User: The target is a hemerythrin-like domain-containing protein: MNVFEALRQDHDVQRELLEQLADTSGDEQVRRQGFAKLKTELTEHAAAEEKHFYAHLMQHEQTQDKARHSVAEHHDIDECIEQLEKTDYSSPQWLQLFKELQHLVSHHLEEEEQEVFQMGGKVLTDQQKEDLGSQYRNDMEKRRSA
The starting antibody Fv, with each chain numbered sequentially, is: VH: EVQLVESGGGLVKPGGSLKLSCTASGFTLRKYNLSWVRQTPEKRLEWVAFILYGGIFQYYPDTVKGRFTISRDNAENTLYLQMSSLKSEDTAIYYCARHYYSALAYWGLGTTLTVSS VL: DIQMTQSPSSLSASLGGRVTITCKASQDINDDLAWYQHKPGKGPRLLIHYTNFLFPGIPSRFSGSGSGRDYSFSISNLEPEDVATYYCLQWHFTYSFGAGTKLELK

The predicted pose of the binder on its target:
């Protein structure tokens, strides 16, 4: 499994969790448990992606600006997560902030899949794609079992 | 309260060097993406340097690449811009700024660099 | 390089009125756009990010819209404190600012 396939699989997990949580109401145990799972998936994915994929892309002049942009968006997502954690889960404001998170993540994942991965594919060899995919998957296994 | 204070501006001859400082208070500098932006005498705003949170990566436009270096000292909560091989075109007010949702939300008041003979 | 063409370069408007400023990008910037207010002796003030998200504490009389290459910023119910220069910023992979619009009251 190359790195792009591995990243897209985890992006689909994130999309699914976002949809499930957007379809909730009030302060519910479902929101707290679902958001805790979403937070873990977003933050661990971003960390592993930065370590194994973006660290490599930052070495290439052709992909540096895209890599920097995507890593900066990981921080935007982290800031939004922190605001959600400080907001009453039952409030209308929580759902409003969650819709902002959904927008930020959807915007970020679409840019990666449509623009960043395309340019990444031009600077990585087939062997590099496979090696980075294995490194990413192994790291995610450790992060999910910790 | 988030606050950024630039210092170190002055008059420098072409080919010279100067180091700008930006002291942050009200937040931990290491946790945020930071930039330097300059305003030219023509009132144009130009981005000149970016540093990722944690200090792992720096990024520059071609106009200053190789001449400017952004860095941070987390113990002093201070951001720096080391400038060398200065040109008259580098004359500007220099701002440090903290990013918020990729935009630049928190800015200092600026420090002025003048490059002339 | 993404060029931002900001229009107009200056304008005058009456107190309580409405103004609109535009930025056109040389290519699609996927809503990666912010609007700033800048007054002499101060740092720029973020008003709007991601095209139409108000920065916390900014009054709703400031608004933004647009997509693709074409973006707009409006101020309604103009107040004396709105006298300033306004800039757009895009960050779609690189950073570039519009040239600015100087707003004056009649």
């Amino acid at each position: 499994m190359n790195v792009f396939e591995a990243l897209r699989q985890d992006h689909d997990v994130q999309r699914e969790l976002l949809e499930q949580l957007a379809d909730t109401s009030g302060d519910e145990q479902v929101r707290r448990q679902g958001f805790a799972k979403l937070k873990t998936e977003l933050t661990e994915h971003a960390a592993a992606e930065e370590k194994h994929f973006y660290a490599h892309l930052m070495q290439h002049e052709q992909t540096q600006d895209k890599a920097r942009h995507s890593v900066a968006e990981h921080h935007d997502i982290d800031e939004c997560i922190e605001q959600l954690e400080k907001t009453d889960y039952s409030s209308p404001q929580w759902l409003q902030l969650f819709k902002e998170l959904q927008h930020l993540v959807s915007h970020h994942l679409e840019e990666e899949e449509q623009e960043v991965f395309q340019m990444g594919g031009k600077v990585l060899t087939d062997q590099q794609k496979e090696d980075l995919g294995s490194q990413y998957r192994n790291d995610m296994e450790k992060r999910r079992s910790a | 309260e988030v606050q950024l204070v630039e210092s170190g501006g002055g008059l420098v001859k072409p080919g010279g060097s100067l180091k700008l400082s930006c002291t942050a208070s009200g937040f931990t500098l290491r946790k945020y993406n930071l930039s330097w932006v300059r305003q030219t005498p023509e009132k144009r705003l130009e981005w000149v340097a970016f540093i990722l949170y944690g200090g792992i990566f720096q990024y520059y436009p071609d106009t200053v690449k190789g001449r400017f270096t952004i860095s941070r000292d987390n113990a002093e909560n201070t951001l720096y811009l080391q400038m060398s091989s200065l040109k008259s075109e580098d004359t500007a007010i220099y701002y440090c700024a903290r990013h918020y949702y990729s935009a630049l939300a928190y800015w200092g008041l600026g420090t002025t660099l003048t490059v002339s003979s | 390089d993404i060029q931002m063409t900001q229009s107009p370069s200056s304008l005058s408007a009456s107190l309580g009125g409405r103004v609109t400023i535009t930025c056109k990008a040389s290519q699609d910037i996927n809503d990666d756009l912010a609007w700033y207010q800048h007054k002499p002796g101060k740092g720029p003030r973020l008003l709007i990010h991601y095209t139409n998200f108000l920065f916390p504490g900014i009054p709703s009389r400031f608004s933004g819209s647009g997509s693709g290459r074409d973006y707009s910023f409006s101020i309604s119910n103009l107040e004396p404190e709105d006298v300033a220069t306004y800039y757009c910023l895009q960050w779609h992979f690189t950073y570039s600012f519009g040239a600015g619009t100087k707003l004056e009251l009649k």

Expert: All structures and binding outcomes here are computed, not measured.

User: Round 1 is heavy-chain Tyr101Arg + light-chain Phe93Leu. Tyr101 touches target Asp76, Glu79, Cys80 and Leu104; Phe93 touches target Asp65, Lys66, Arg68, His69 and Glu115. Would this variant be expected to outbind the starting design?

Expert: Most likely, yes, and it becomes the reference. Arg101 forms salt bridges with target Glu79 and Glu100 and hydrogen-bonds to Gln83, while Leu93 touches only Lys66. A positive charge plausibly suits that acidic patch, but neither mutation can be credited separately.

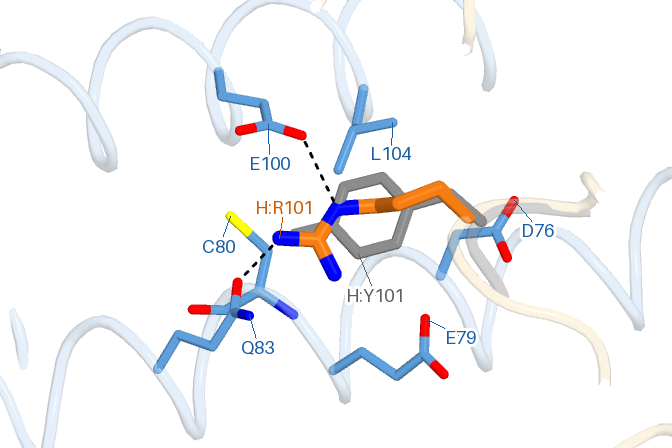
Heavy-chain Tyr101Arg near target Asp76, Glu79 and Glu100, with the old side chain gray, the new orange and target residues blue. Throughout, dashed lines are the polar contacts of just the one model drawn; some don't hold up in repeat predictions, and the text doesn't count them.

User: Light-chain Trp91 makes a backbone hydrogen bond to target His69. Is predicted binding tighter or looser after Trp91Ser?

Expert: Much looser. Serine only grazes His69, and heavy-chain Arg101 and Ser102 lose hydrogen bonds to the target. The large ring may brace the surrounding loops.

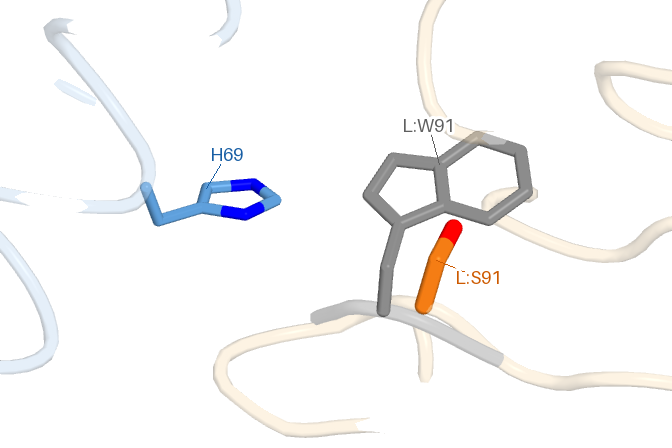
Light-chain Trp91Ser beside target His69.

User: Heavy-chain Gly55 has no lasting target contact. Characterise the modelled outcome of Gly55Leu.

Expert: Essentially unchanged binding, so the reference stays. Leucine just brushes target Val71, probably burying too little surface to help.

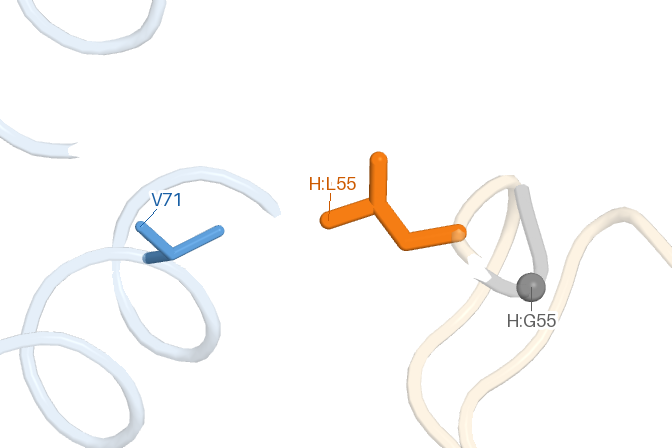
Heavy-chain Gly55Leu near target Val71.

User: Light-chain His92 hydrogen-bonds to target Lys66 and, through its backbone, His69. Would His92Asn beat the reference?

Expert: Probably not; they are predicted to be even. Asparagine loses the His69 bond but keeps the one to Lys66, which suggests a smaller polar group can serve.

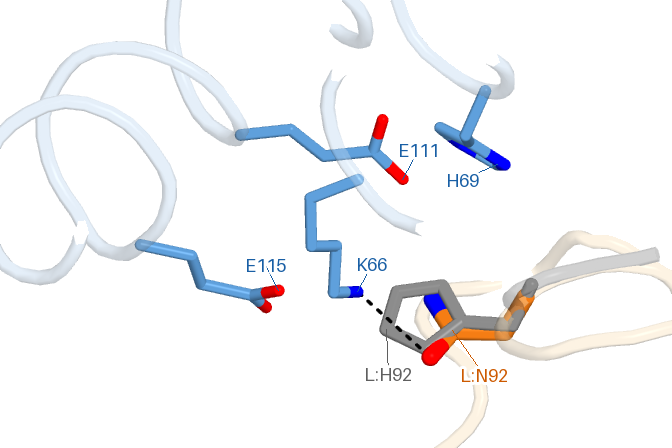
Light-chain His92Asn among target Lys66, His69, Glu111 and Glu115.

User: Light-chain Thr94 makes no consistent target contact. Tighter or looser after Thr94Gln?

Expert: Neither, really, in the prediction. Glutamine finds no stable partner either, so its extra reach seems to go unused.

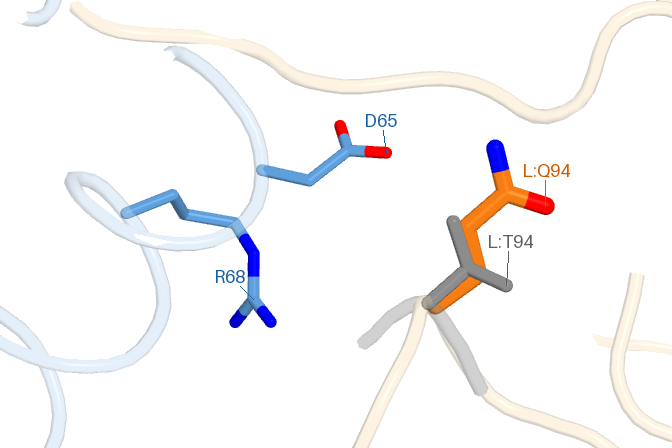
Light-chain Thr94Gln near target Asp65 and Arg68.

User: Light-chain Leu93 rests against target Lys66. What is the computed outcome of Leu93Ile?

Expert: Binding stays about level. Isoleucine keeps that contact and adds a backbone hydrogen bond to target Arg68, but the two similarly sized hydrophobic residues appear interchangeable.

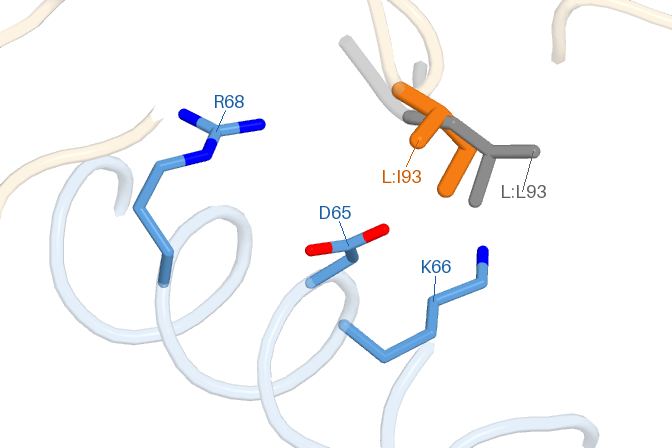
Light-chain Leu93Ile with target Asp65, Lys66 and Arg68.

User: Heavy-chain Ser102 hydrogen-bonds to target Asp76 through both side chain and backbone. If Ser102Leu were built, would it outbind the reference?

Expert: Probably not; it is predicted to fall far short. Leucine keeps the backbone bond and contacts target Ala72 and Glu73, but has no hydroxyl to offer Asp76. Its neighbours Tyr100 and Arg101 also lose hydrogen bonds, so the added bulk may displace the loop.

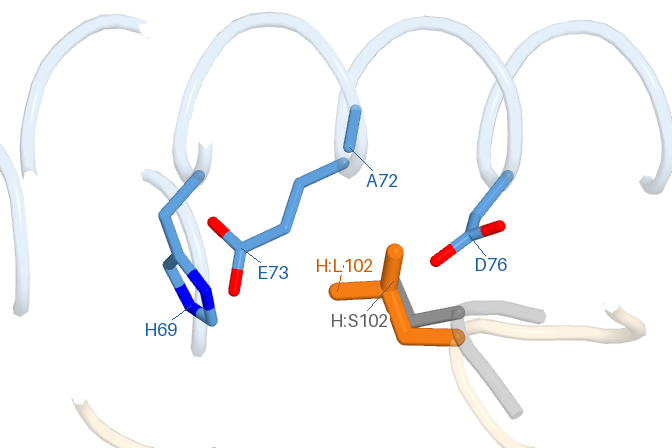
Heavy-chain Ser102Leu with target Ala72, Glu73 and Asp76.

User: Back to light-chain Leu93, which lies against target Lys66. Does Leu93Met tighten or loosen predicted binding?

Expert: Neither to speak of. Methionine reaches target Asp65 as well as Lys66. This polar patch seems not to discriminate among medium-sized hydrophobic side chains.

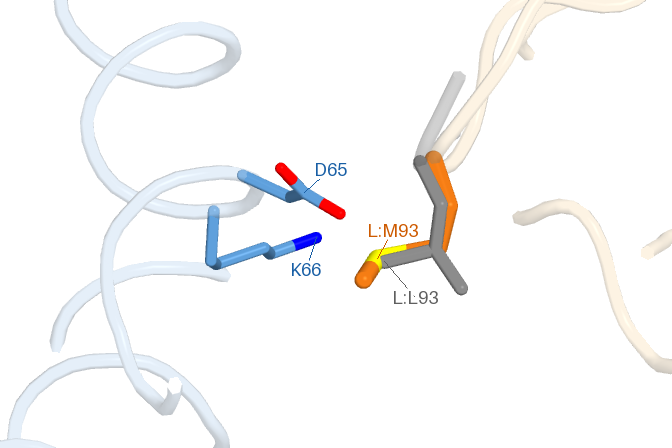
Light-chain Leu93Met beside target Asp65 and Lys66.

User: Heavy-chain Tyr100 hydrogen-bonds to target Gln83. Characterise the modelled effect of Tyr100Met.

Expert: Impaired binding. Methionine only skims target Glu79 and Gln83. Losing the hydrogen bond is a likely cause, though the ring's shape may matter too.

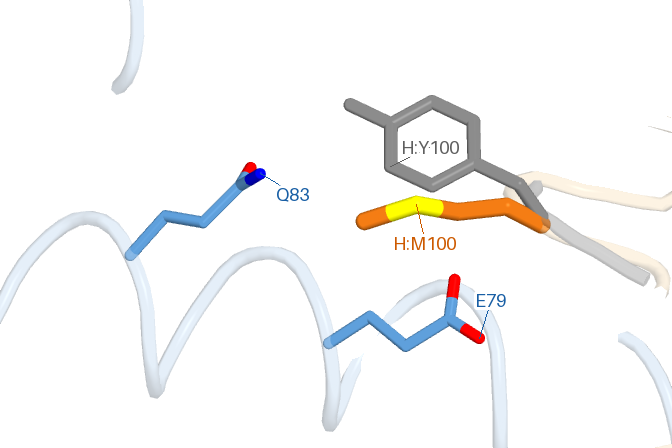
Heavy-chain Tyr100Met near target Glu79 and Gln83.

User: The reference still has light-chain Trp91, its backbone bonded to target His69. Would Trp91Tyr be expected to bind better?

Expert: Probably not; it falls short, though by less than serine does. Tyrosine scarcely meets His69, and heavy-chain Tyr100 and Arg101 lose hydrogen bonds to the target. A smaller ring may only partly replace tryptophan's support for the loops.

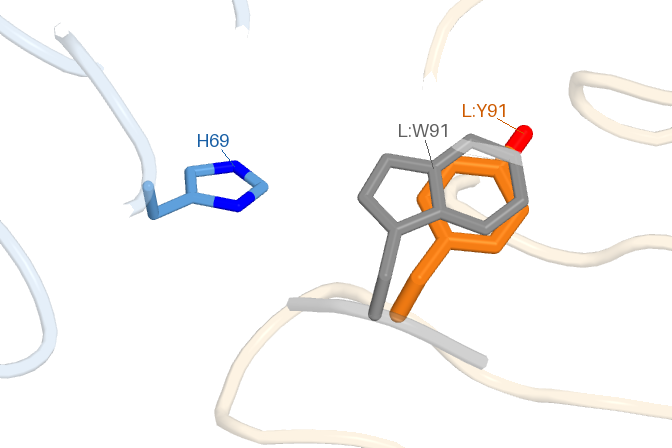
Light-chain Trp91Tyr beside target His69.

User: Heavy-chain Gly54 has no persistent contact with the target. Is predicted binding tighter or looser after Gly54Ser?

Expert: Tighter, and this becomes the reference. Serine makes no lasting contact either. Nearby, heavy-chain Phe57 gains packing against target Arg68 and Val71, while heavy-chain Tyr53 loses its hydrogen bond to target Glu50. Replacing a flexible glycine may settle the loop, but the contacts do not establish the cause.

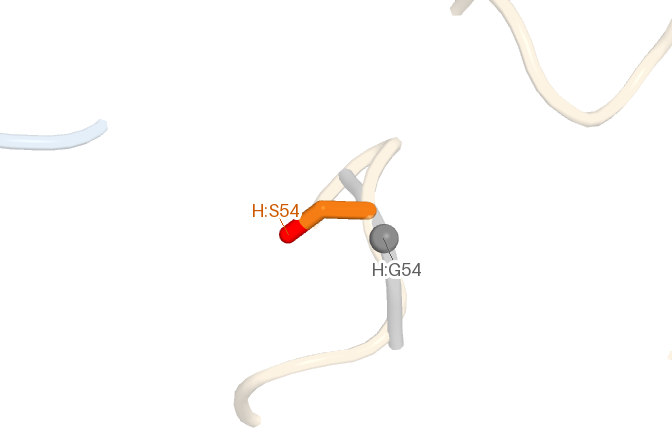
Heavy-chain Gly54Ser, with no target residue close enough to be drawn.

User: Next is heavy-chain Arg101Met + light-chain Phe53Tyr. Arg101 pairs with target Glu79 and Glu100 and contacts Cys80, Gln83 and Leu104; Phe53 lies against target Glu100 and His103. What outcome is computed?

Expert: Severely impaired binding. Met101 touches only target Asp76 and Leu104, whereas Tyr53 keeps phenylalanine's contacts. The lost salt bridges are the likelier cause, although the mutations are not separated.

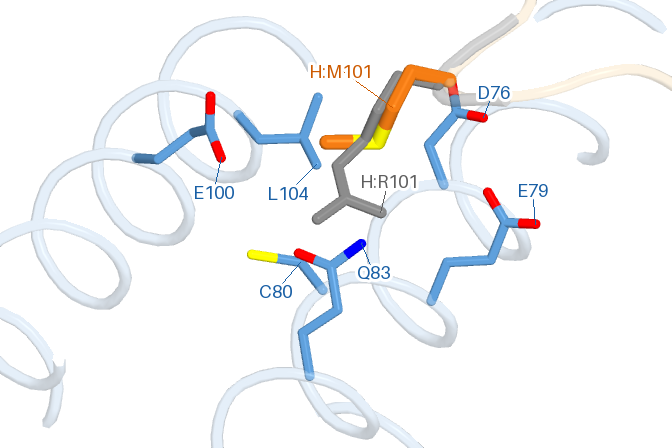
Heavy-chain Arg101Met with target Asp76, Glu79, Glu100 and Leu104.

User: Light-chain Phe53 again sits against target Glu100 and His103. Would Phe53Arg beat the reference in predicted binding?

Expert: Most likely, yes, and it becomes the new reference. Arg53 packs against His103 and hydrogen-bonds to it. Elsewhere, light-chain His92 gains a hydrogen bond to target Glu111 and heavy-chain Tyr32 meets target Glu79, while heavy-chain Arg101 loses its bonds to Glu79. The new polar contact may help, as may a positive charge near an acidic surface, though Arg53 forms no salt bridge.

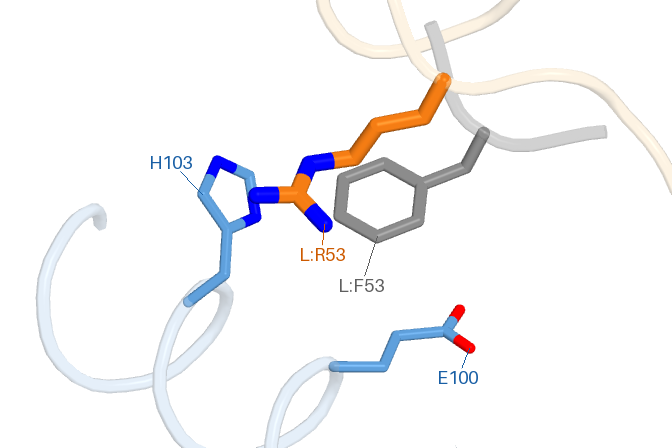
Light-chain Phe53Arg with target Glu100 and His103.

User: Heavy-chain Tyr32 now leans on target Glu79. Tighter or looser after Tyr32His?

Expert: Neither, as modelled. Histidine trades the packing for a hydrogen bond to Glu79, apparently an even exchange.

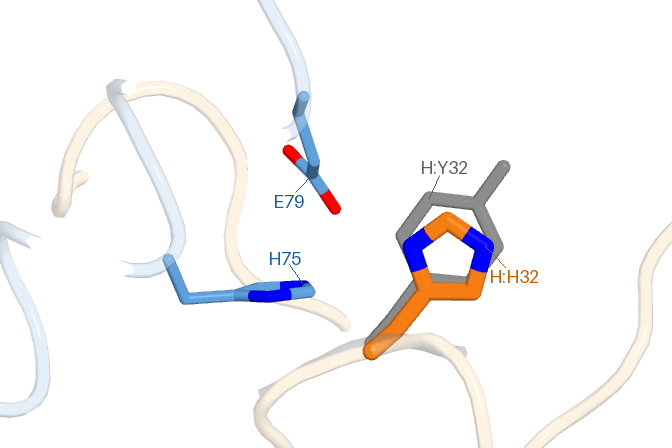
Heavy-chain Tyr32His near target His75 and Glu79.

User: Light-chain Thr94 now just grazes target Asp65. Characterise the predicted outcome of Thr94Leu.

Expert: Binding is much the same. Leucine settles against Asp65, but a hydrophobic group probably gains little beside a carboxylate.

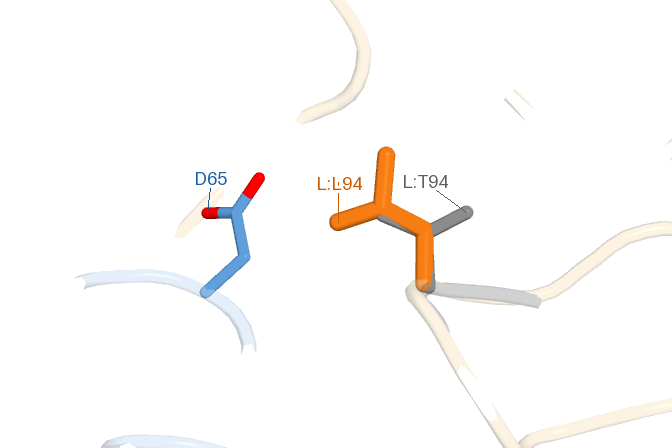
Light-chain Thr94Leu beside target Asp65.

User: Consider heavy-chain Tyr53Leu + light-chain His92Arg. Tyr53 rests on target His75, and His92 hydrogen-bonds to target Lys66, Glu111 and Glu115. Would this variant outbind the reference?

Expert: Probably not; it is predicted to be far weaker. Leu53 still touches His75. Arg92 forms salt bridges with Glu111 and Glu115 but brings its positive charge close to Lys66. Heavy-chain Tyr32, Asn33 and Phe57 lose packing against target Glu79, His75 and Val71, respectively. Charge repulsion, loss of the aromatic ring or both could be responsible.

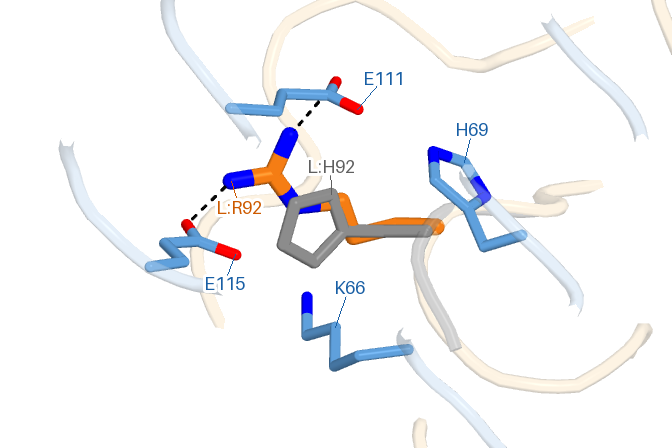
Light-chain His92Arg among target Lys66, His69, Glu111 and Glu115.

User: Which design is best overall?

Expert: The reference from round 13, carrying heavy-chain Gly54Ser + Tyr101Arg and light-chain Phe53Arg + Phe93Leu. It is predicted to bind far better than the start, and its interface is modelled with confidence.
Its sequence is: VH: EVQLVESGGGLVKPGGSLKLSCTASGFTLRKYNLSWVRQTPEKRLEWVAFILYSGIFQYYPDTVKGRFTISRDNAENTLYLQMSSLKSEDTAIYYCARHYRSALAYWGLGTTLTVSS VL: DIQMTQSPSSLSASLGGRVTITCKASQDINDDLAWYQHKPGKGPRLLIHYTNRLFPGIPSRFSGSGSGRDYSFSISNLEPEDVATYYCLQWHLTYSFGAGTKLELK

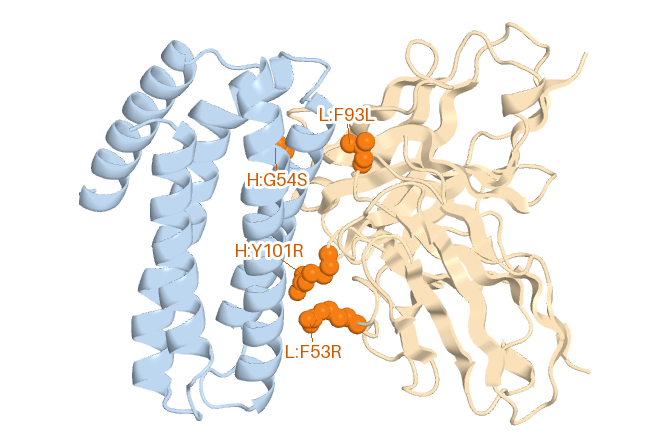
The final complex, with the target pale blue, the binder pale orange and side chains that differ from the start as orange spheres.

User: What does this target want from a binder?

Expert: The predictions favor polar and positive groups along its acidic helical face. On the heavy chain, that means small, hydroxyl-bearing Ser102 against target Asp76, Tyr100 near target Gln83, and probably Arg101 reaching target Glu100, although position 101 is never changed alone. On the light chain, they favor Arg53 against target His103.

They also favor residues that seem to support the loops: bulky light-chain Trp91 beside target His69, and serine over glycine at heavy-chain 54. Heavy-chain Phe57 supplies aromatic packing against target Met58, Arg68 and Val71, and light-chain Tyr50 against target His103, Leu104 and His107, though neither is varied.

There is latitude elsewhere. Light-chain 93 accepts leucine, isoleucine or methionine, and light-chain 92 histidine or asparagine. The mutations tried at heavy-chain 32 and 55 and light-chain 94 make little predicted difference.

The predictions argue against shrinking light-chain Trp91, putting hydrophobic residues in place of the heavy chain's polar groups at 100 to 102, and combining heavy-chain Tyr53Leu with light-chain His92Arg, whose new salt bridges come with a like charge beside target Lys66.